# Edits to a nanobody against an ArsR/SmtB family transcription factor

The surface covered by the binder was an edge of the target where two strands, the loop joining them and the start of the following helix lie close together, with part of an earlier helix and loop beside them. The target was an ArsR/SmtB family transcription factor from Alphaproteobacteria, and the binder was a nanobody. Every structure and every outcome described here was computed, not measured.

Target sequence: MRTPNHLVRELEADARAAADLLRVLANEHRLLVLCALRTGELSVGQLAERVGLSQSALSQHLARLRSDRIVSTRRQGQTIFYGIADPDALSLVEALAGVMQRRREGR

Starting nanobody sequence: QVQLQESGGGLVQAGGSLRLSCAASGSISSIYGMGWYRQAPGKQRELVAVIYRERPIYADSVKGRFTISRDNAKNTVYLQMDSLRPEDTAVYYCNAIIDDPDLTTYWGQGTQVTVSS

Modelled complex:
């Protein structure tokens, strides 16, 4: 059995890392972006349409997601496609989709 | 520039197994992750399984039946598909994410998997 201090430090580190990830997700537009990306790639134009933002405003959210290495990119001509690259973010988005579906059905 | 080559697709009866392979070649400094997506006729491409930073993640529909693995020395990802069902029929696409500042992604051309009942 680990000492109480070692266990507490492990839980605190996990909680801080989890909270940091959740802070990236705790924005309506970034959450919509990630939800849209959970099944595959989308272009900037497709994301802007789905999130309801101008491409300029969306680019700020994408820059945050790129900086935190949450998303991946692919260039095809002048078009940039985004996908989810962070395995924790991908897991959370998949879990959240399931939770929200159950909430709709069992309200 | 990175090229991806899928192999291992084909026709198999329901309940059977297939193993897909995808090898990355070209100017590769380091691969962040690789994965498999699939697209059935009339549907959008969907995630099947990915392995990013050595951590596998599966779509719910394939958990317990499919296993993703990676051979880093060969820059190759595998998808072992067991207990195949007709609804697994699709073109399977490999992707790779390069560990560069943009996490640049490349896709293969796809390999057909057909599961007959």
């Amino acid at each position: 059995m680990r000492t109480p201090n070692h266990l507490v430090r492990e839980l605190e580190a996990d909680a801080r890392a989890a909270a940091d990830l959740l802070r990236v997700l705790a924005n309506e537009h970034r959450l919509l972006v990630l939800c849209a990306l959970r099944t595959g790639e989308l272009s900037v134009g497709q994301l802007a349409e789905r999130v309801g933002l101008s491409q300029s405003a969306l680019s700020q959210h994408l820059a945050r997601l790129r900086s935190d290495r949450i998303v991946s990119t692919r260039r095809q001509g002048q078009t940039i496609f985004y996908g989810i690259a962070d395995p924790d973010a991908l897991s959370l988005v998949e879990a959240l989709a399931g939770v929200m579906q159950r909430r709709r059905e069992g309200r | 520039q990175v090229q991806l080559q899928e192999s291992g697709g084909g026709l198999v009866q329901a309940g059977g197994s297939l193993r897909l392979s995808c090898a990355a070649s070209g100017s590769i400094s380091s691969i962040y992750g690789m994965g498999w997506y699939r697209q059935a006729p009339g549907k959008q491409r969907e995630l099947v399984a990915v392995i990013y930073r050595e951590r596998p993640i599966y779509a719910d529909s394939v958990k317990g039946r499919f296993t993703i693995s990676r051979d880093n020395a060969k820059n190759t990802v595998y998808l072992q598909m067991d207990s195949l069902r007709p609804e697994d029929t699709a073109v399977y696409y490999c992707n790779a994410i390069i560990d560069d500042p943009d996490l640049t992604t490349y896709w293969g051309q796809g390999t057909q998997v057909t599961v007959s009942s």

Residues are numbered sequentially along each chain, not by an antibody scheme. On the target, the surface mixed apolar residues (Ala85, Pro87, Leu90) with acidic ones (Asp86, Asp88) and a basic one (Arg69). In the starting model, the binder's CDR2 lay over the loop and helix: Tyr52 packed on Ala85 and Pro87, Arg53 paired with Asp86, Arg55 paired with Asp88, and Ile57 packed on Pro87 and Leu90. CDR3 ran along the strand at Ser72 and Thr73, with Asp99 paired to Arg69. CDR1 contributed Tyr32, at Ala85, and the framework contributed Trp107, at Glu41 and Arg74.

Each step below changed the template, meaning the best design so far, and was compared with it.

Step 1. The edit was p.Tyr52Asp, in CDR2, and the modelled interface deteriorated. The template was kept. Tyr52 had laid its aromatic ring on target Ala85 and Pro87. With Asp52 the binder could not be placed reliably, so its new contacts cannot be read. A likely reason is that a short, negatively charged side chain suited this apolar patch, with acidic Asp86 between its residues, less well than a ring.

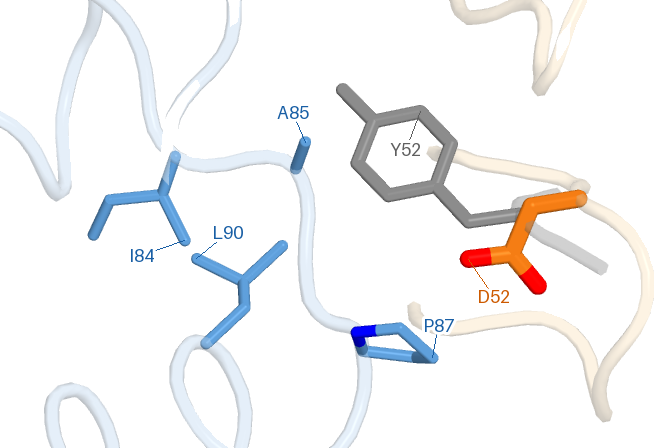
Close-up of p.Tyr52Asp laid onto the earlier design's pose, with the old side chain in gray, the new one in orange and target residues Ile84, Ala85, Pro87 and Leu90 in blue. These views use one predicted model apiece and draw its polar contacts as dashes; a bond that most other predictions lack is treated as absent in the text.

Step 2. The next edit, p.Arg53Leu, also lay in CDR2. It made the modelled interface worse and was not carried forward. Arg53 had formed a salt bridge with target Asp86 while resting against Pro87. No dependable placement was obtained for the leucine variant. Leucine can offer apolar contact but no charge, so the loss of the partner for Asp86 probably mattered.

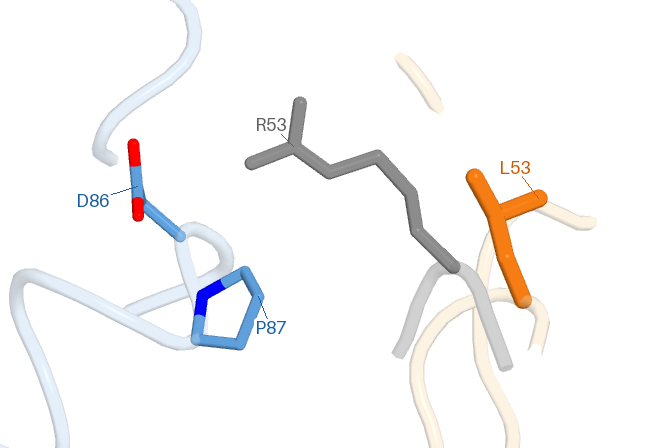
Close-up of p.Arg53Leu laid onto the earlier design's pose, with target residues Asp86 and Pro87.

Step 3. In CDR3, the edit p.Pro101Tyr was tried, and the modelled interface deteriorated; the template stood. Pro101 had sat at the margin of the interface, making only slight contact with target Arg69. The model of the tyrosine variant was too uncertain to show what replaced that contact. The much larger side chain may have been hard to accommodate where a compact one had been.

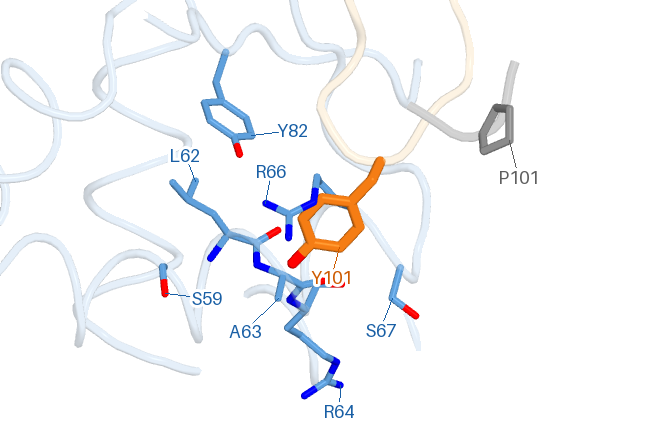
Close-up of p.Pro101Tyr laid onto the earlier design's pose, with nearby target residues including Leu62, Arg64, Arg66 and Tyr82.

Step 4. The edit p.Leu103Tyr, further along CDR3, led to a poorer modelled interface, and the template was unchanged. Leu103 had packed on target Arg69 and Ser72, while its backbone hydrogen-bonded with the backbone of Thr73. The variant's position on the target was not predicted with confidence. Tyrosine is bulkier than leucine, and this closely packed spot against the strand possibly had no room for it.

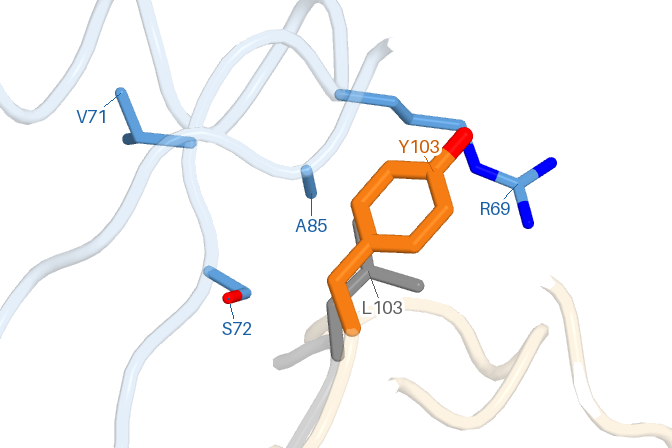
Close-up of p.Leu103Tyr, with target residues Arg69, Val71, Ser72 and Ala85.

Step 5. With p.Tyr32Leu, in CDR1, the modelled interface deteriorated, and the edit was dropped. The side chain of Tyr32 had packed on target Ala85 and hydrogen-bonded to that residue's backbone. The leucine variant gave no trustworthy arrangement to compare. Leucine has neither the ring nor the hydroxyl, so it could not have reproduced both contacts, which may account for the decline.

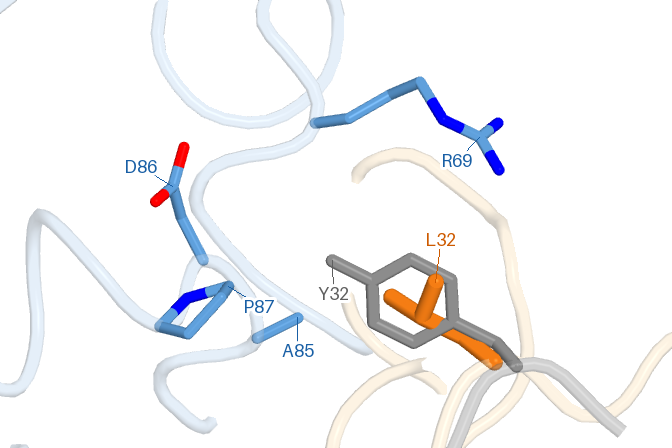
Close-up of p.Tyr32Leu laid onto the earlier design's pose, with target residues Arg69, Ala85, Asp86 and Pro87.

Step 6. The edit p.Thr105Asp, at the end of CDR3, worsened the modelled interface; the template remained as it was. Thr105 had been joined to target Thr73 by a backbone-to-backbone hydrogen bond and by another from its side chain to the Thr73 backbone. For Asp105 the placement was unreliable. The change put a negative charge where a small neutral hydroxyl had been well matched, a plausible cost at this position.

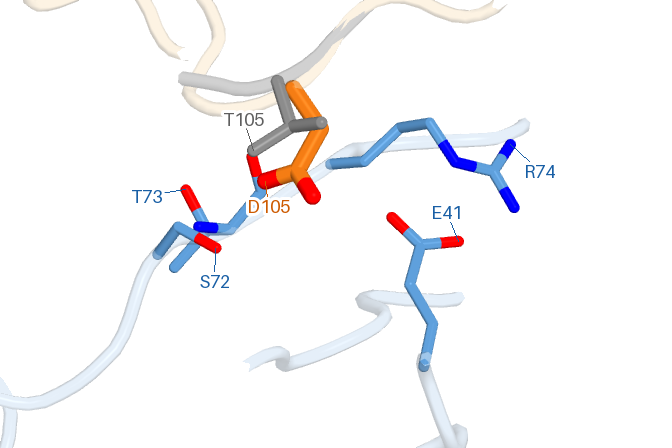
Close-up of p.Thr105Asp laid onto the earlier design's pose, with target residues Glu41, Ser72, Thr73 and Arg74.

Step 7. Position 52 was revisited with p.Tyr52Val. Again the modelled interface deteriorated, and Tyr52 stayed in the template. The tyrosine still packed on target Ala85 and Pro87 at this point; the valine variant had no well-defined pose. Valine is apolar, so charge cannot be the explanation here. Its smaller surface may have covered the patch less well.

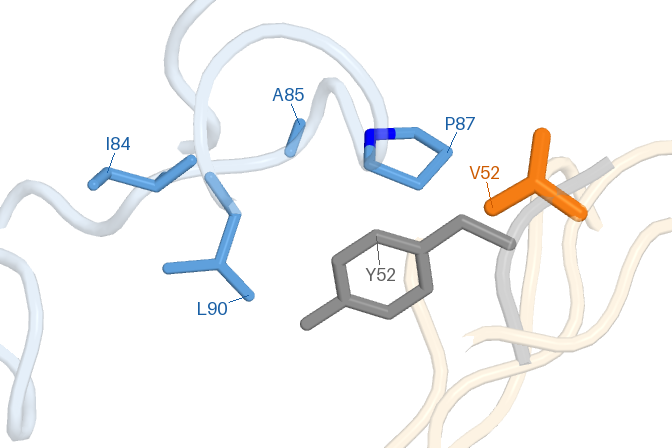
Close-up of p.Tyr52Val, with target residues Ile84, Ala85, Pro87 and Leu90.

Step 8. The edit was p.Pro101Gly, in CDR3. The modelled interface improved, and the glycine was carried into the template. Gly101 made the same marginal contact with target Arg69 as the proline had. Elsewhere, contacts were lost: the hydrogen bond from Tyr32 to the Ala85 backbone, the packing of Tyr52 on Ala85, and that of Arg55 on Pro87. The contacts therefore do not explain the gain. Glycine allows a loop more freedom than proline, which might have helped CDR3 settle.

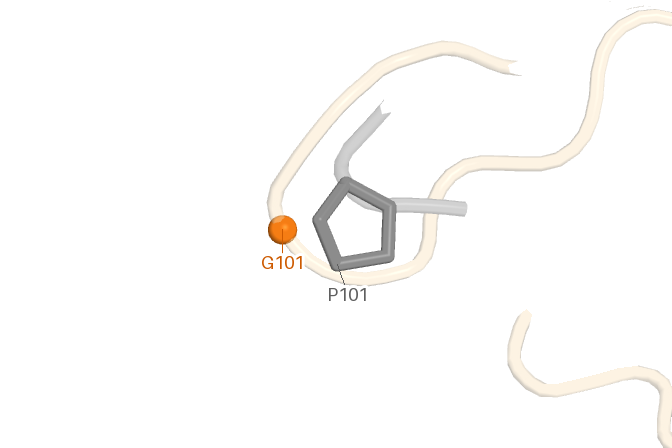
Close-up of p.Pro101Gly, where no target residue is close enough to be drawn.

Step 9. On this new template, p.Tyr52Glu made the modelled interface deteriorate greatly, and it was rejected. Tyr52 now packed on target Pro87 alone. No firm pose emerged for Glu52. As with aspartate at this position, a likely problem was a negative charge set beside apolar Pro87 and close to acidic Asp86.

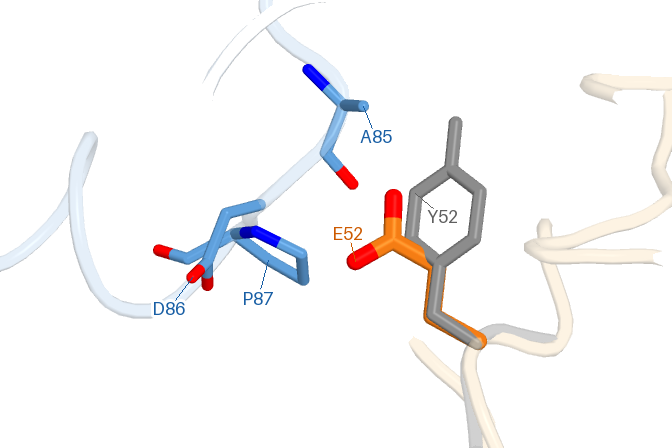
Close-up of p.Tyr52Glu laid onto the earlier design's pose, with target residues Ala85, Asp86 and Pro87.

Step 10. The edit p.Leu103Val caused a large deterioration in the modelled interface, so Leu103 was retained. It had continued to pack on target Arg69 and Ser72 and to pair through its backbone with Thr73. The valine variant could not be positioned with any certainty. Valine is apolar like leucine but shorter, and probably filled the space against Arg69 and Ser72 less completely.

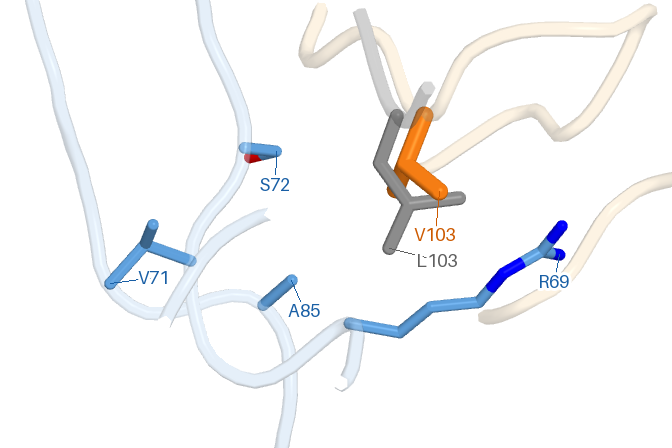
Close-up of p.Leu103Val, with target residues Arg69, Val71, Ser72 and Ala85.

Step 11. In CDR1, p.Tyr32Phe was tested. The modelled interface improved, and Phe32 joined the template. Tyr32 had by then lost its hydrogen bond and only packed on target Ala85; Phe32 packed on both Ala85 and Arg69. The edit removed a hydroxyl that no longer had a partner on the target while keeping the aromatic ring, which is a reasonable explanation for the gain.

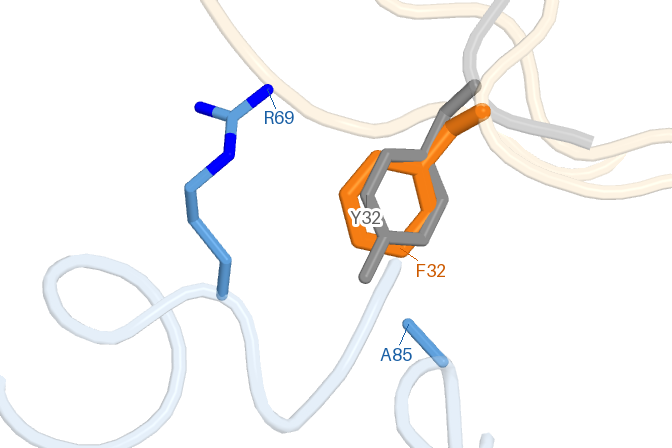
Close-up of p.Tyr32Phe, with target residues Arg69 and Ala85.

Step 12. The CDR3 edit p.Ile97Met brought a large deterioration of the modelled interface, and the template did not change. Position 97 itself packed on target Ala85 before and after. Around it, Phe32 lost its packing on Ala85, Tyr52 its hydrogen bond to Asp86, and Trp107 its packing on Arg74. In exchange, Tyr52 hydrogen-bonded to the Arg69 backbone and packed on Ala85, and the backbone of Gly101 hydrogen-bonded to Arg69. This mixed exchange does not account for so large a decline.

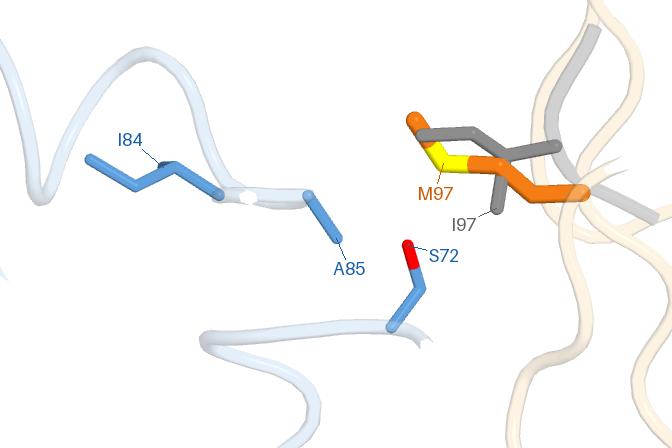
Close-up of p.Ile97Met, with target residues Ser72, Ile84 and Ala85.

Step 13. The edit p.Phe32Arg left the modelled interface about the same. It was not adopted. Phe32 had packed on target Arg69 and Ala85. The side chain of Arg32 instead hydrogen-bonded to the Ala85 backbone, but its positive charge lay close to that of Arg69, and Tyr52 lost its hydrogen bond to Asp86. The new hydrogen bond may roughly have offset the unfavorable pairing of like charges.

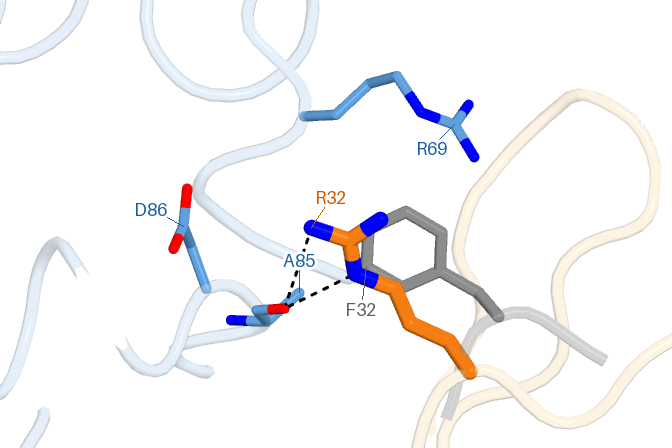
Close-up of p.Phe32Arg, with target residues Arg69, Ala85 and Asp86.

Step 14. The edit p.Thr105Asp was repeated on the current template, and this time the modelled interface deteriorated greatly. Thr105 was kept. It now hydrogen-bonded to target Ser72 as well as pairing backbone to backbone with Thr73. The aspartate variant again lacked a reliable pose. The same inference holds as before: a charged group probably replaced the neutral hydroxyl poorly.

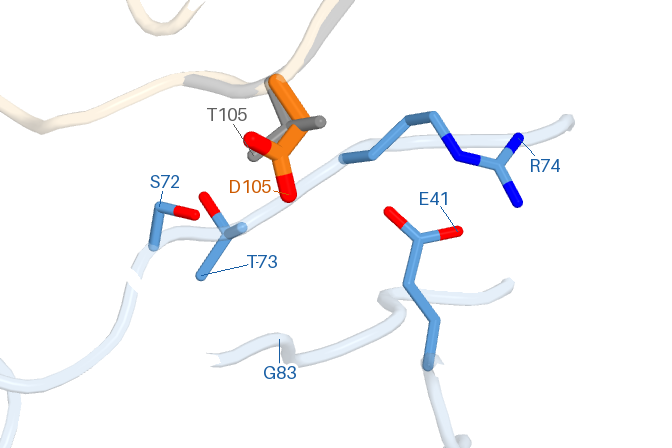
Close-up of p.Thr105Asp laid onto the earlier design's pose, with target residues Glu41, Ser72, Thr73, Arg74 and Gly83.

Step 15. Three CDR2 edits were made together: p.Tyr52Ala, p.Glu54Gly and p.Ile57Gly. The modelled interface improved, and all three entered the template. Tyr52 had hydrogen-bonded to target Asp86 and packed on Asp86, Pro87 and Asp88; Ala52 packed on Pro87 only. Position 54 had no steady contact either way, and Gly57 only grazed Pro87, Leu90 and Ser91, where Ile57 had packed on Pro87. The binder also shifted on the target, bringing framework Tyr37 onto Gly40, framework Leu47 onto Leu90, and Val50 onto Pro87. Smaller side chains may have allowed this closer approach, but the share of each edit is unknown.

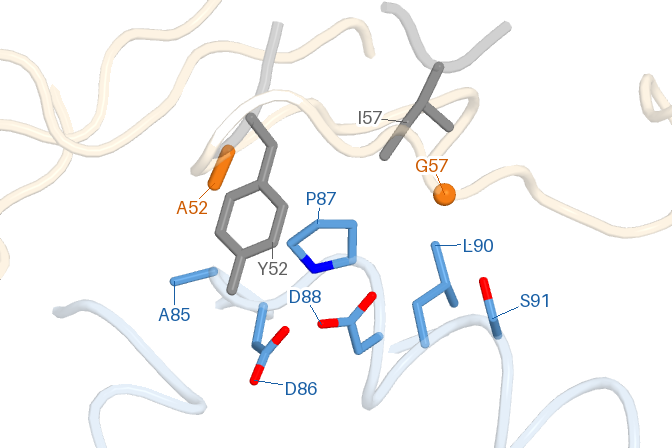
Close-up of p.Tyr52Ala and p.Ile57Gly, with target residues Ala85, Asp86, Pro87, Asp88, Leu90 and Ser91.

Step 16. Another combined step joined p.Arg53Asn and p.Gly57Ser in CDR2 with p.Asp99Ser in CDR3. The modelled interface deteriorated, and none of the edits was kept. Asn53 had no steady contact in place of the salt bridge from Arg53 to target Asp86. Ser99 kept a hydrogen bond to Arg69 but not the salt bridge made by Asp99. Ser57, by contrast, gained packing on Pro87 and Leu90 and a hydrogen bond to Ser91. The lost charge pairs probably outweighed those gains, though the edits were not separated.

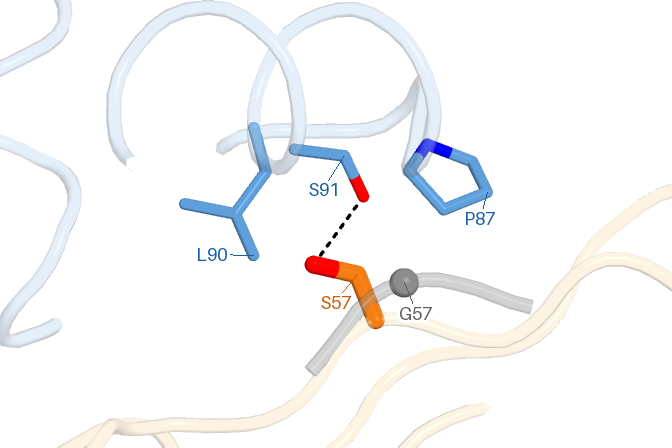
Close-up of p.Gly57Ser, with target residues Pro87, Leu90 and Ser91.

Step 17. The edit p.Val50Phe, in CDR2, made the modelled interface worse, and Val50 stayed. Val50 had packed on target Pro87; Phe50 packed on Pro87 and Leu90. Meanwhile Leu47 lost its packing on Leu90 but gained a backbone-to-backbone hydrogen bond with Thr39, and Phe32 no longer packed on Arg69. The larger ring may have displaced its neighbors, so that its own added contact brought no net benefit.

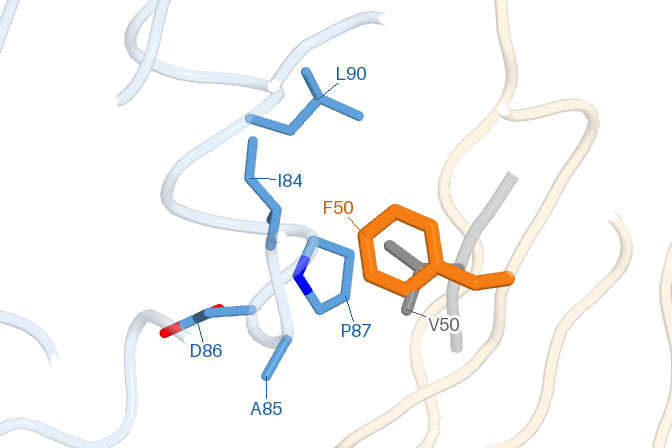
Close-up of p.Val50Phe, with target residues Ile84, Ala85, Asp86, Pro87 and Leu90.

Step 18. When p.Ile97Met was tried again on the shifted template, the modelled interface was essentially unchanged, and Ile97 was retained. Both side chains packed on target Ser72 and Ala85. Their similar size and apolar character fit this result. The contrast with the earlier attempt suggests that the effect of methionine depended on the surrounding pose.

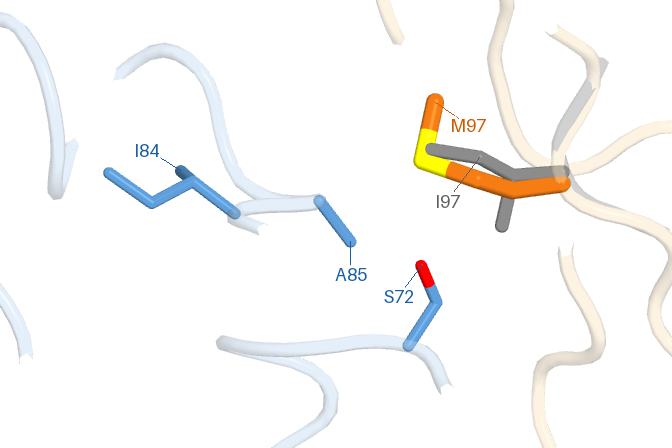
Close-up of p.Ile97Met on the later template, with target residues Ser72, Ile84 and Ala85.

Step 19. The edit p.Ala59Leu, at the edge of CDR2, neither improved nor harmed the modelled interface appreciably, and the template was left alone. Ala59 had only touched target Leu90 and Glu94; Leu59 touched these and Arg38, all lightly. Leu47 gained packing on Arg38 and the backbone of Asp60 a hydrogen bond to Glu94, while Phe32 lost its packing on Arg69. These gains and losses may have roughly cancelled.

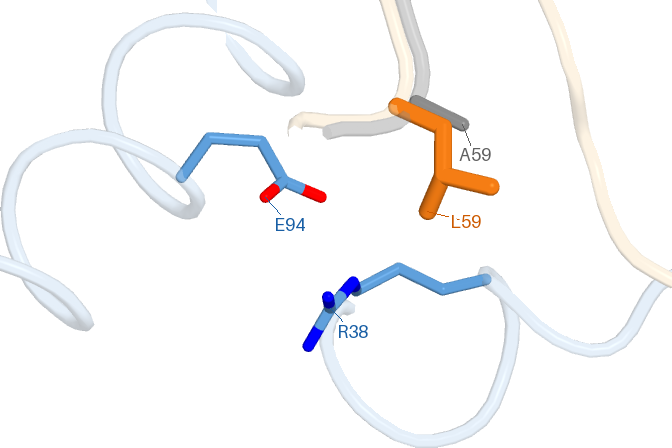
Close-up of p.Ala59Leu, with target residues Arg38 and Glu94.

The best design overall was the template set at step 15, carrying p.Tyr32Phe, p.Tyr52Ala, p.Glu54Gly, p.Ile57Gly and p.Pro101Gly. Its modelled interface was greatly improved over that of the starting nanobody, and its pose was predicted with confidence.

Final nanobody sequence: QVQLQESGGGLVQAGGSLRLSCAASGSISSIFGMGWYRQAPGKQRELVAVIARGRPGYADSVKGRFTISRDNAKNTVYLQMDSLRPEDTAVYYCNAIIDDGDLTTYWGQGTQVTVSS

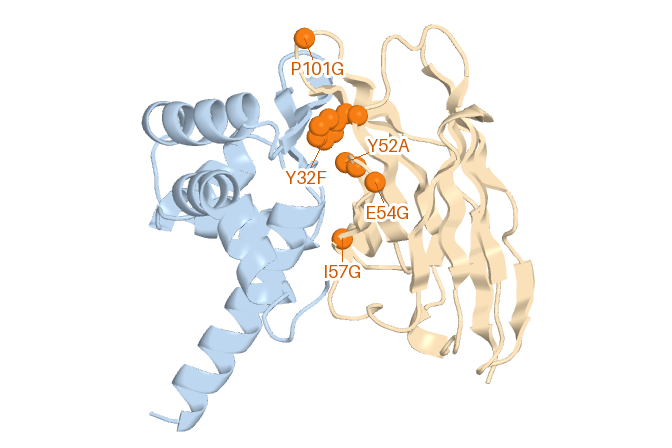
The whole final complex, with the target in pale blue, the binder in pale orange and the side chains that differ from the start as orange spheres.

What the predictions favored was a binder that matched the target's charges and kept its apolar contacts compact. Target Asp86 called for a positive side chain: replacing Arg53 with leucine was unfavorable, and replacing it with asparagine was part of an unfavorable combination. Arg55 paired with Asp88 in the same way, but was never edited. Asp99 suited Arg69, although its replacement was tried only alongside other edits.

Along the target strand, position 103 favored leucine over both the bulkier tyrosine and the shorter valine. Position 105 favored the small, neutral threonine, and aspartate there should be avoided. At position 97 isoleucine was the safer choice, since methionine ranged from neutral to strongly unfavorable. Trp107, which met Glu41 and Arg74, was not tested.

Near Ala85 and Arg69, an aromatic side chain at position 32 served well. Phenylalanine improved on a tyrosine whose hydroxyl had no partner, leucine was unfavorable in the starting design, and arginine merely held even. Over Pro87, acidic side chains at position 52 should be avoided. Tyrosine outperformed valine there at first, yet alanine belonged to a successful combination that moved the binder, so the best size depends on the pose. Val50 was preferred to phenylalanine in that later pose, while position 59 tolerated either alanine or leucine.

At position 101, glycine was favored over proline and tyrosine was not, though contacts alone do not show why. One feature of the final model remains untested: binder Asp60 lies close to target Glu94, a pairing of like charges that would generally be expected to be unfavorable.